User: The target is a phage tail assembly protein from Tistrella: MTDTVTIHLDTPVTVDGVPTDQIVLTRPRIGQLRGVKLLDVYQMEVGAVAELISRTSTPVLDPAVVDGLDPADFTRLCVGLLGFFGSGSGSSPTSSQPISR

The starting minibinder is: SRRARALERALETLRRRWEEIERRGVEFIEEDVDELRRDALDYGTAAIAVYGRAKRGEISREEAERLLFEAKQRYYRGVDRVFRRILERADQ

Modelled complex:
């Protein structure tokens, strides 16, 4: 049903010289979860969330861009990623994981 | 600060429970993951509202910090509840 979510930033960022206020996140695949600790994502640890965002966002948000995000916008992206998890969401990274599978 | 210390203690507890879950190889079931997702969404909704009110000048910085602390503390308690239930289930 939902393989993507569009996040609208309150504070536009510059990506490759282009002002950007819409970020599309794609449901993470198993390979995109490698090396990301699930606990760190749930605690909203900036490093883990930034890594997952960079693997799943269009346009790609590198770490420097994520570090400069408005806190509300960072939170919006976090919630967007976590919205892909759970029952009824399709290819969930649940059960049988640790993330590093 | 006192609030930062309280959040750090809560996070340390979560890390210890997580390490125990991993060490024992206990699997999450869908209900566990669904609850964790809802806890995160509840926190995010609260935090985004607080950030917006602070940005608009509707609340002071101190009030925003208090509300964010309360939201995060509530969130960590929710995560802890799930982790404890997972470990309790494994003990049965």

Advisor: All structures and binding outcomes here are computed predictions, not measurements.

User: Binder Leu11 rests on target Gln43 and Glu30 on target Ser87, while Ala47 and Lys55 graze target Thr75 and Thr11. Is binding preserved, improved, or reduced following L11F, E30L, A47T and K55H?

Advisor: Greatly reduced, in the prediction. No reliable bound arrangement emerges. The larger side chains at 11 and 47 may crowd the interface, but no single change can be blamed. The starting design remains the parent, the best so far.

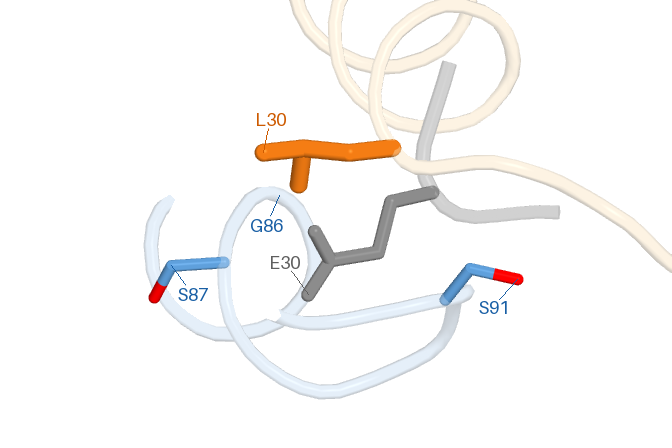
E30L near target Gly86, Ser87 and Ser91, with the old side chain gray, the new one orange and target residues blue. Here and below, any dashes link polar atoms that lie close in one sampled model; the description keeps to bonds found in a majority of the models.

User: Binder Trp18 lies against target Leu38 and Leu39, and Ile48 against target Thr75 and Arg76. With W18Y and I48N, is binding tightened or loosened?

Advisor: Loosened considerably, by the look of the model, which cannot place the binder with confidence. Both changes give up nonpolar surface, on the first and second helices respectively, so two separate patches may weaken at once.

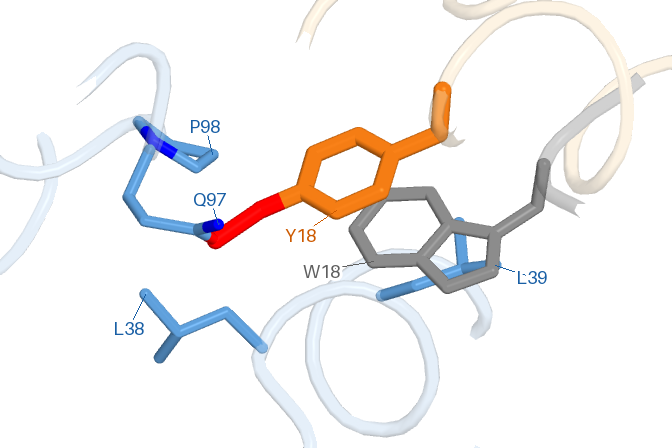
W18Y beside target Leu38, Leu39, Gln97 and Pro98.

User: On the binder's third helix, Tyr76 leans on target Gln43, and Val79 has no lasting contact. Can you tell me whether Y76F with V79I damages the interface?

Advisor: No, predicted binding benefits greatly, and this becomes the parent. Phe76 keeps the contact without a hydroxyl, and Ile79 just reaches target Tyr42. Isoleucine's extra carbon may improve the fit near that ring, though neither change is tested alone.

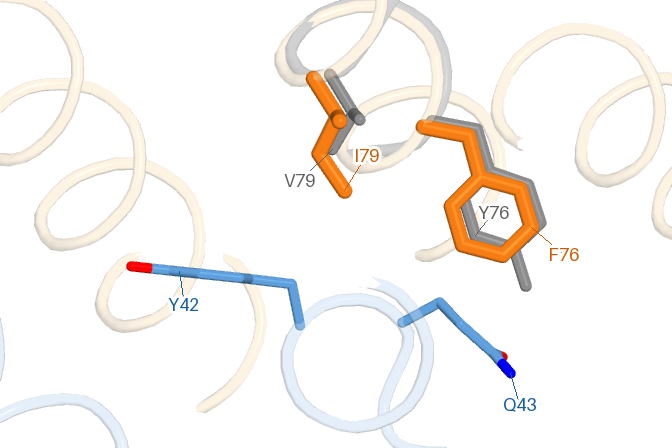
Y76F and V79I with target Tyr42 and Gln43.

User: Binder Val33 meets target Phe85 and Gly86, and Ile48 meets target Thr75 and Arg76. Asp34 hydrogen-bonds to target Ser87, while Tyr75 presses on target Tyr42 and bonds to its backbone. Say whether combining V33I, D34S, I48T and Y75A raises binding.

Advisor: It doesn't; it lowers predicted binding sharply, leaving no credible complex. Alanine can replace neither the ring nor the hydroxyl of Tyr75, a plausible cause, but the smaller residues at 34 and 48 could also contribute.

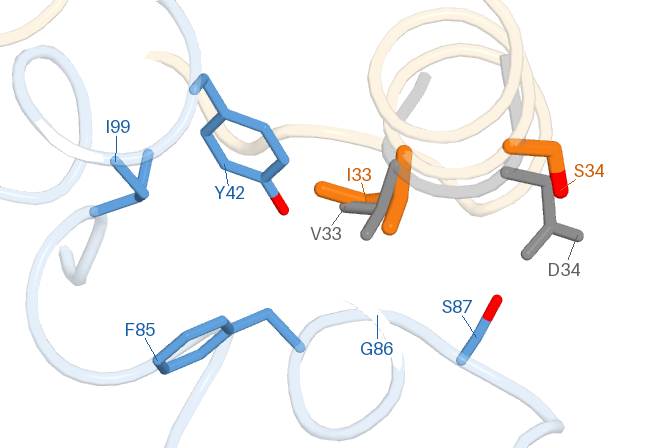
V33I and D34S near target Tyr42, Phe85, Gly86 and Ser87.

User: Binder Leu11 contacts target Gln43, and Tyr75 has that hydrogen bond to target Tyr42. Is the L11H, Y75F variant a poorer binder than the parent?

Advisor: Yes, a much poorer one by prediction. His11 keeps touching target Gln43 and adds a hydrogen bond to it. Phe75 stays against target Tyr42 but cannot bond to its backbone, and binder Val33 loses target Phe85. The missing hydroxyl probably matters, since a backbone group covered without a partner is costly, although His11 may share responsibility.

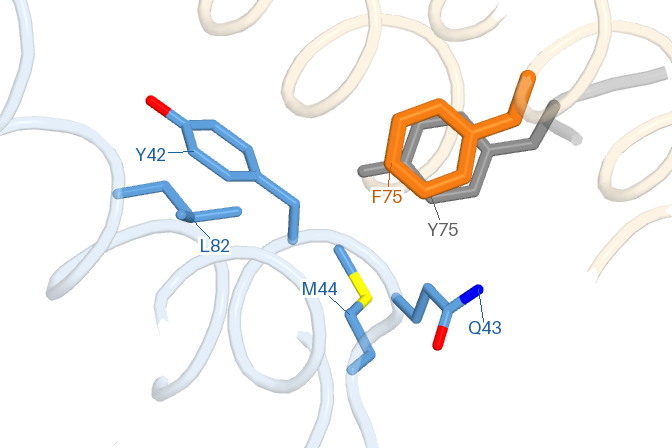
Y75F among target Tyr42, Gln43, Met44 and Leu82.

User: Binder Trp18 covers target Leu38 and Leu39, Glu30 and Val33 lie along target Phe85 to Ser87, and Ile48 sits on target Thr75 and Arg76. Does the set W18H, E30R, V33I and I48G hurt binding?

Advisor: No, computed binding is essentially unchanged, and the parent stays. The binder shifts, with His18 meeting target Leu39 and Tyr42, Ile33 keeping valine's partners, Arg30 disengaging and Gly48 brushing target Pro71. Binder Asp34 loses its bonds to target Ser87, but binder Phe28 gains target Tyr42 and binder Arg37 gains target Val79. These new contacts may offset the losses.

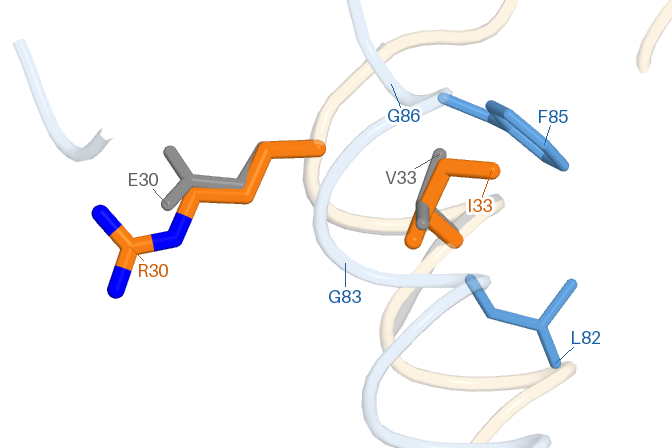
V33I and E30R near target Leu82, Gly83, Phe85 and Gly86, with the old binder overlaid on the new pose.

User: Binder Leu11 touches target Gln43, Gly44 skims target Thr75 and Val79, and Glu22 and Val26 have no regular target partner. Is binding preserved, improved, or reduced following L11N, E22H, V26M and G44L?

Advisor: Heavily reduced, according to the model, with no dependable placement. Having no side chain, glycine lets helices approach closely, so leucine at 44 may wedge them apart. Losing Leu11 is another possible cost.

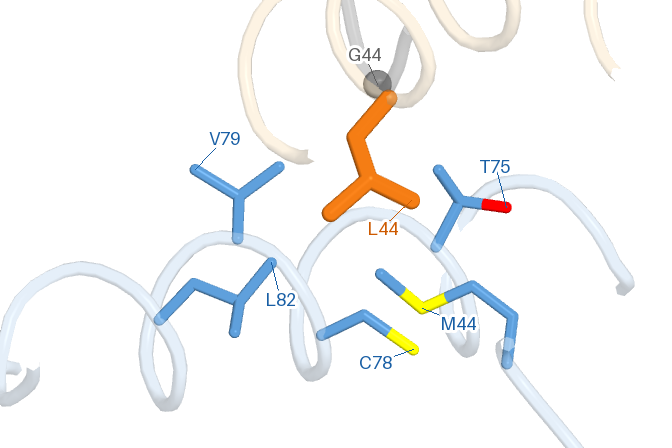
G44L near target Met44, Thr75, Cys78, Val79 and Leu82.

User: Binder Arg15 rests on target Leu39, Leu36 on target Tyr42, and Tyr51 on target Pro71 and Ala72, while Ile79 grazes target Tyr42. With R15M, L36M, Y51S and I79K, is binding tightened or loosened?

Advisor: Much loosened, by the look of the prediction, and the binder's position becomes uncertain. Serine removes a broad ring, and lysine brings charge to a nonpolar spot. Either could be harmful, but the four changes cannot be separated.

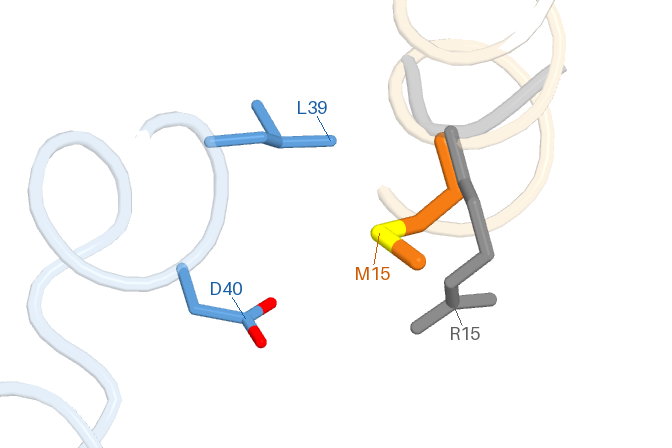
R15M by target Leu39 and Asp40, with the variant overlaid on the parent's pose.

User: Binder Glu22 makes no stable target contact, and Glu30 touches target Ser87. Would you be able to tell me whether E22R with E30R damages the interface?

Advisor: No, binding is expected to hold, and the parent is kept. Arg22 stays free, and Arg30 still reaches target Ser87. Binder Arg37 gains a hydrogen bond to the backbone of target Gly83, while Val33 loses target Gly86. Tolerance of both reversals suggests that neither position needs a negative charge.

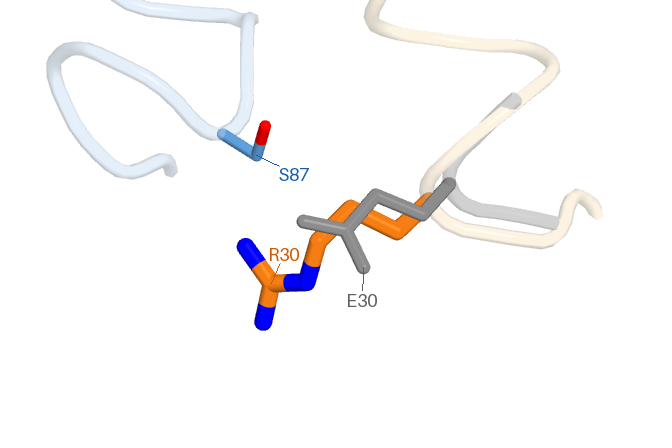
E30R beside target Ser87.

User: Binder Gly44 lightly touches target Thr75 and Val79, and Glu22 is unengaged. Say whether E22I with G44S raises binding.

Advisor: It doesn't; modelled binding falls steeply. Yet Ser44 settles against target Val79, Ile22 reaches target Pro98, and contacts appear elsewhere too, so the contacts don't explain the fall. Possibly even serine is too large at 44, or its hydroxyl is poorly satisfied there.

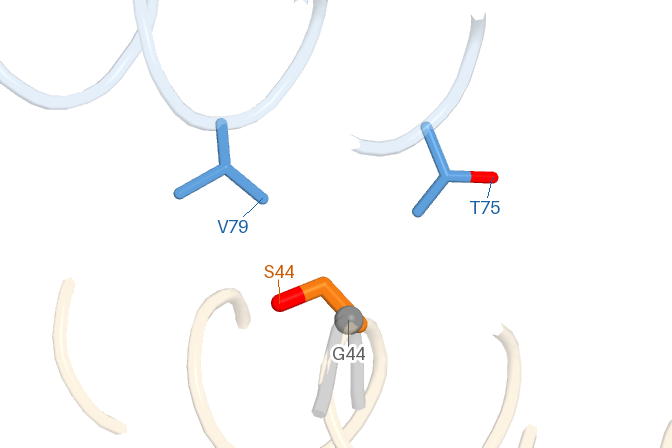
G44S opposite target Thr75 and Val79.

User: Binder Leu41 only brushes target Val79, and Ala64, on the third helix, has no steady partner. Is the L41E, A64S variant a poorer binder than the parent?

Advisor: No, it is predicted to be a better binder and becomes the parent. Glu41 rests more fully on target Val79, Ser64 stays off the target, and binder Tyr75 gains target Met44. Glutamate may lay its carbons against the valine while its charged tip stays in water, though Ser64 could help indirectly.

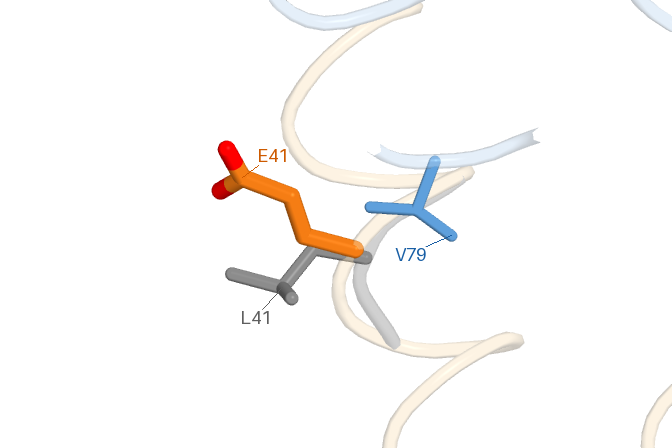
L41E next to target Val79.

User: Binder Asp34 touches target Ser87 and hydrogen-bonds to its backbone, and Tyr43 lies on target Met44. Do D34T and Y43L hurt binding?

Advisor: Yes, they hurt predicted binding badly. Thr34 has no lasting contact and binder Val33 loses target Phe85, while Leu43 still meets target Met44. The likely cost is a looser hold on the target loop around Ser87, although leucine may also cover the methionine less well than a ring.

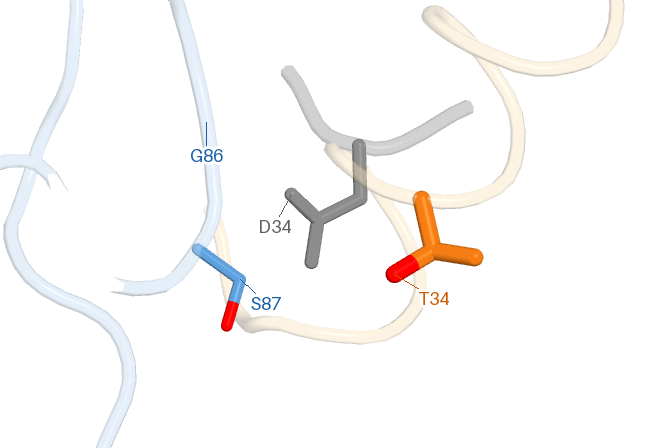
D34T by target Gly86 and Ser87.

User: Binder Ile48 spans target Ala72, Thr75 and Arg76, whereas Arg56 has no consistent contact. Is binding preserved, improved, or reduced following I48G and R56S?

Advisor: Strongly reduced, as computed. Neither new residue engages the target, though binder Tyr43 picks up target Thr75. Removing isoleucine probably leaves a gap against the target helix. The earlier variant that tolerates I48G has other changes and a shifted pose, which may compensate there.

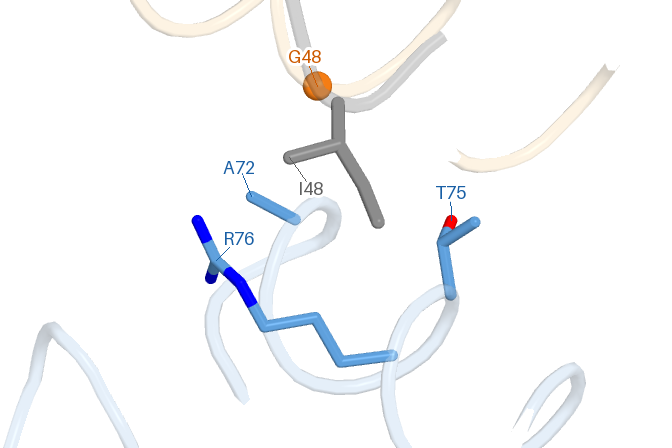
I48G facing target Ala72, Thr75 and Arg76.

User: Binder Val33 contacts target Phe85, Glu41 contacts target Val79, and Glu19 and Gln73 lack steady partners. With E19D, V33F, E41Q and Q73L, is binding tightened or loosened?

Advisor: Tightened, by the look of the model, making this the parent. Phe33 covers target Phe85 and Gly86, Gln41 only grazes target Val79, and Asp19 and Leu73 stay free. Binder Arg37 gains hydrogen bonds to the backbone of target Gly83 and Phe85, and Ile79 closes on target Tyr42, though Asp34 loses its bond to target Ser87. The ring at 33 may seat this loop better, but its effect is not isolated.

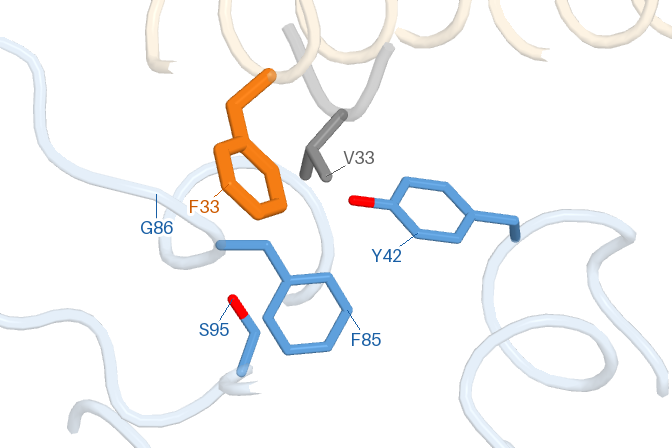
V33F with target Tyr42, Phe85, Gly86 and Ser95.

User: Binder Gly25 sits in a loop without regular target contact, and Gly44 skims target Thr75 and Val79. Can you tell me whether G25S with G44V damages the interface?

Advisor: Yes, binding is expected to suffer severely. Ser25 stays free and Val44 presses on both target residues, but binder Arg37 loses target Gly83 and Ala40 loses target Leu82. Valine seems to prop the second helix away. Leucine, serine and valine at 44 all accompany large predicted losses, pointing to a need for glycine, although each comes with other changes.

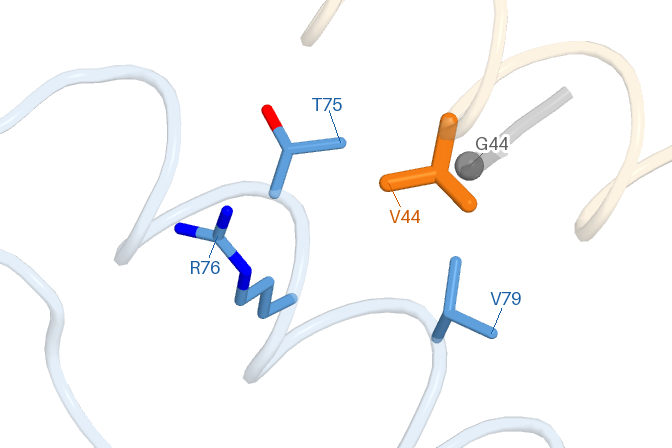
G44V opposite target Thr75, Arg76 and Val79.

User: Binder Arg15 meets target Leu39, Ala40 meets target Leu82, Tyr51 meets target Pro71 and Ala72, and Phe28 is unengaged. Say whether combining R15M, F28Y, A40F and Y51L raises binding.

Advisor: It doesn't; it lowers computed binding greatly. Met15 and Leu51 keep the old partners, Tyr28 reaches target Ser96 to Pro98, and Phe40 touches target Met44, Cys78, Val79 and Leu82. However, binder Phe33 loses target Phe85 and Ile48 loses target Ala72. Bulk at 40 may unseat the helix on either side despite the added contacts.

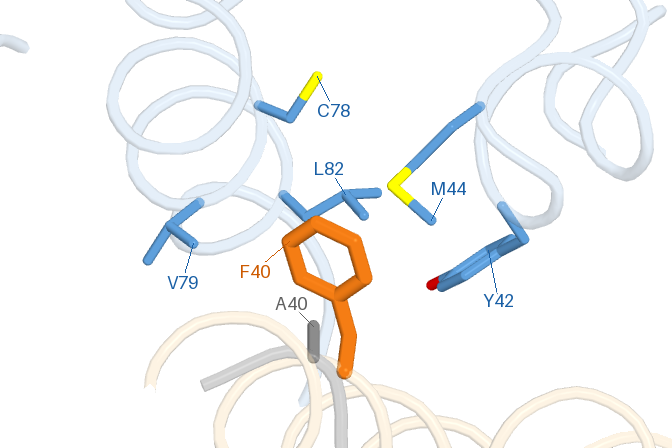
A40F among target Tyr42, Met44, Cys78, Val79 and Leu82.

User: Binder Glu30 lies along target Gly86 and Ser87, bonding to the serine's backbone, and Tyr51 covers target Pro71 and Ala72. Is the E30L, Y51F variant a poorer binder than the parent?

Advisor: No, an equivalent binder by prediction, so the parent stands. Phe51 keeps both partners, suggesting the hydroxyl is dispensable. Leu30 touches only target Gly86, and binder Arg37 loses its bonds to the target backbone, so those bonds appear not to be essential.

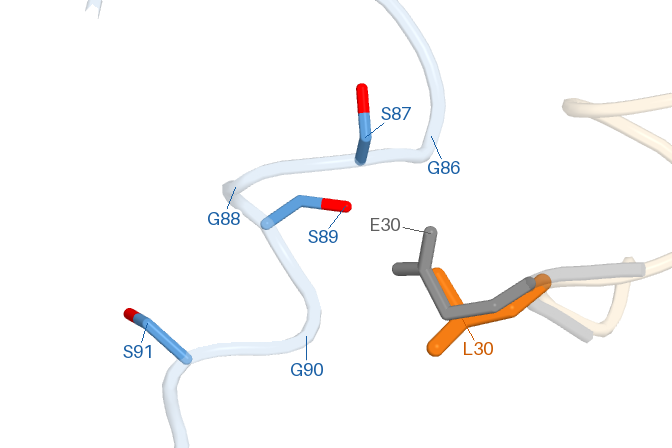
E30L alongside target Gly86 through Ser91.

User: Binder Phe76 leans on target Gln43, and Arg23 has no persistent contact. Do R23F and F76S hurt binding?

Advisor: No, modelled binding is essentially unchanged, and the parent is retained. Neither Phe23 nor Ser76 engages the target, so the ring at 76 seems optional. The earlier predicted gain from Y76F and V79I may therefore owe more to Ile79, or to removing tyrosine, than to phenylalanine itself.

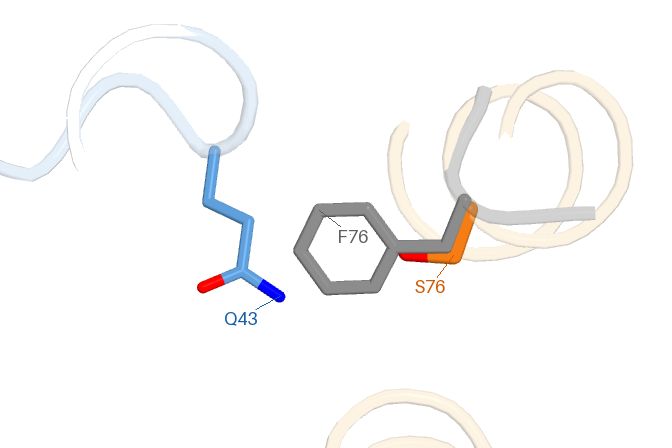
F76S beside target Gln43.

User: Binder Leu36 rests on target Tyr42 and Tyr51 on target Pro71 and Ala72. Lys72 brushes target Gln43 and Met44, and Gly25 is unengaged. Is binding preserved, improved, or reduced following G25S, L36R, Y51V and K72M?

Advisor: Drastically reduced in the prediction, with no convincing bound structure. Arginine at 36 may bury a charge beside target Tyr42, and valine at 51 may be too short to replace a ring. Without a reliable structure, both explanations are tentative.

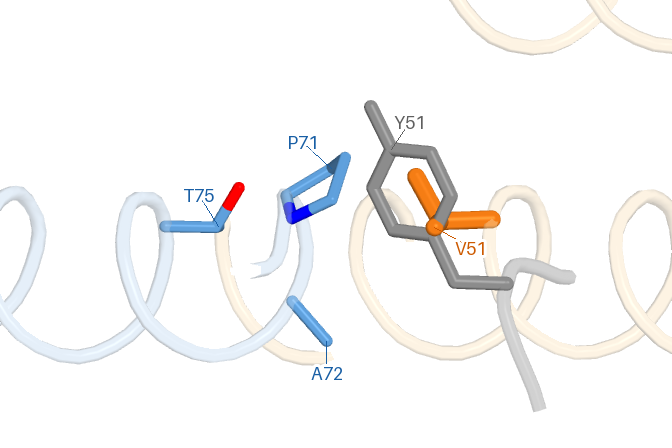
Y51V near target Pro71, Ala72 and Thr75.

User: Which design is best overall, and what does this target want from a binder?

Advisor: The best carries E19D, V33F, L41Q, A64S, Q73L, Y76F and V79I. It has a confidently modelled interface and is predicted to bind far better than the start: SRRARALERALETLRRRWDEIERRGVEFIEEDFDELRRDAQDYGTAAIAVYGRAKRGEISREESERLLFEAKLRYFRGIDRVFRRILERADQ

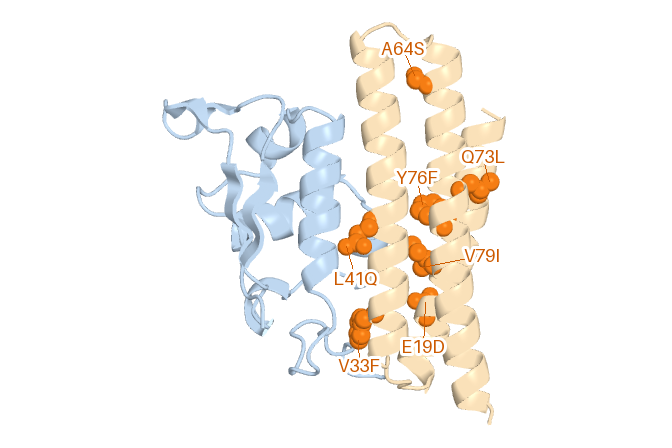
The whole final complex, with the target pale blue, the binder pale orange and side chains that differ from the start as orange spheres.

The predictions favor nonpolar packing around target Tyr42 from binder Leu36 and Ile79, with Tyr75 adding a ring and a hydrogen bond to the backbone. Nearby, binder Trp18, Arg15 and Phe83 cover target Leu39, Leu11 meets target Gln43, and Tyr43 meets target Met44.

Along the binder's second helix, they favor a low middle with larger residues on either side. Ala40 and Gly44 leave room for target Leu82, Val79 and Thr75. On one side, Ile48 and an aromatic ring at 51 cover the target helix around Ala72. On the other, Phe33 and Arg37 engage the target loop around Phe85. Aspartate is the safer choice at 34, and glutamate or glutamine suits 41, while binder positions 23, 30 and 76 look permissive.

Because every variant combines changes, these preferences are inferences. On that basis, the predictions favor avoiding bulk at binder positions 40 and 44, charge at 36 and 79, short side chains at 48 and 51, and loss of the hydroxyl at 75.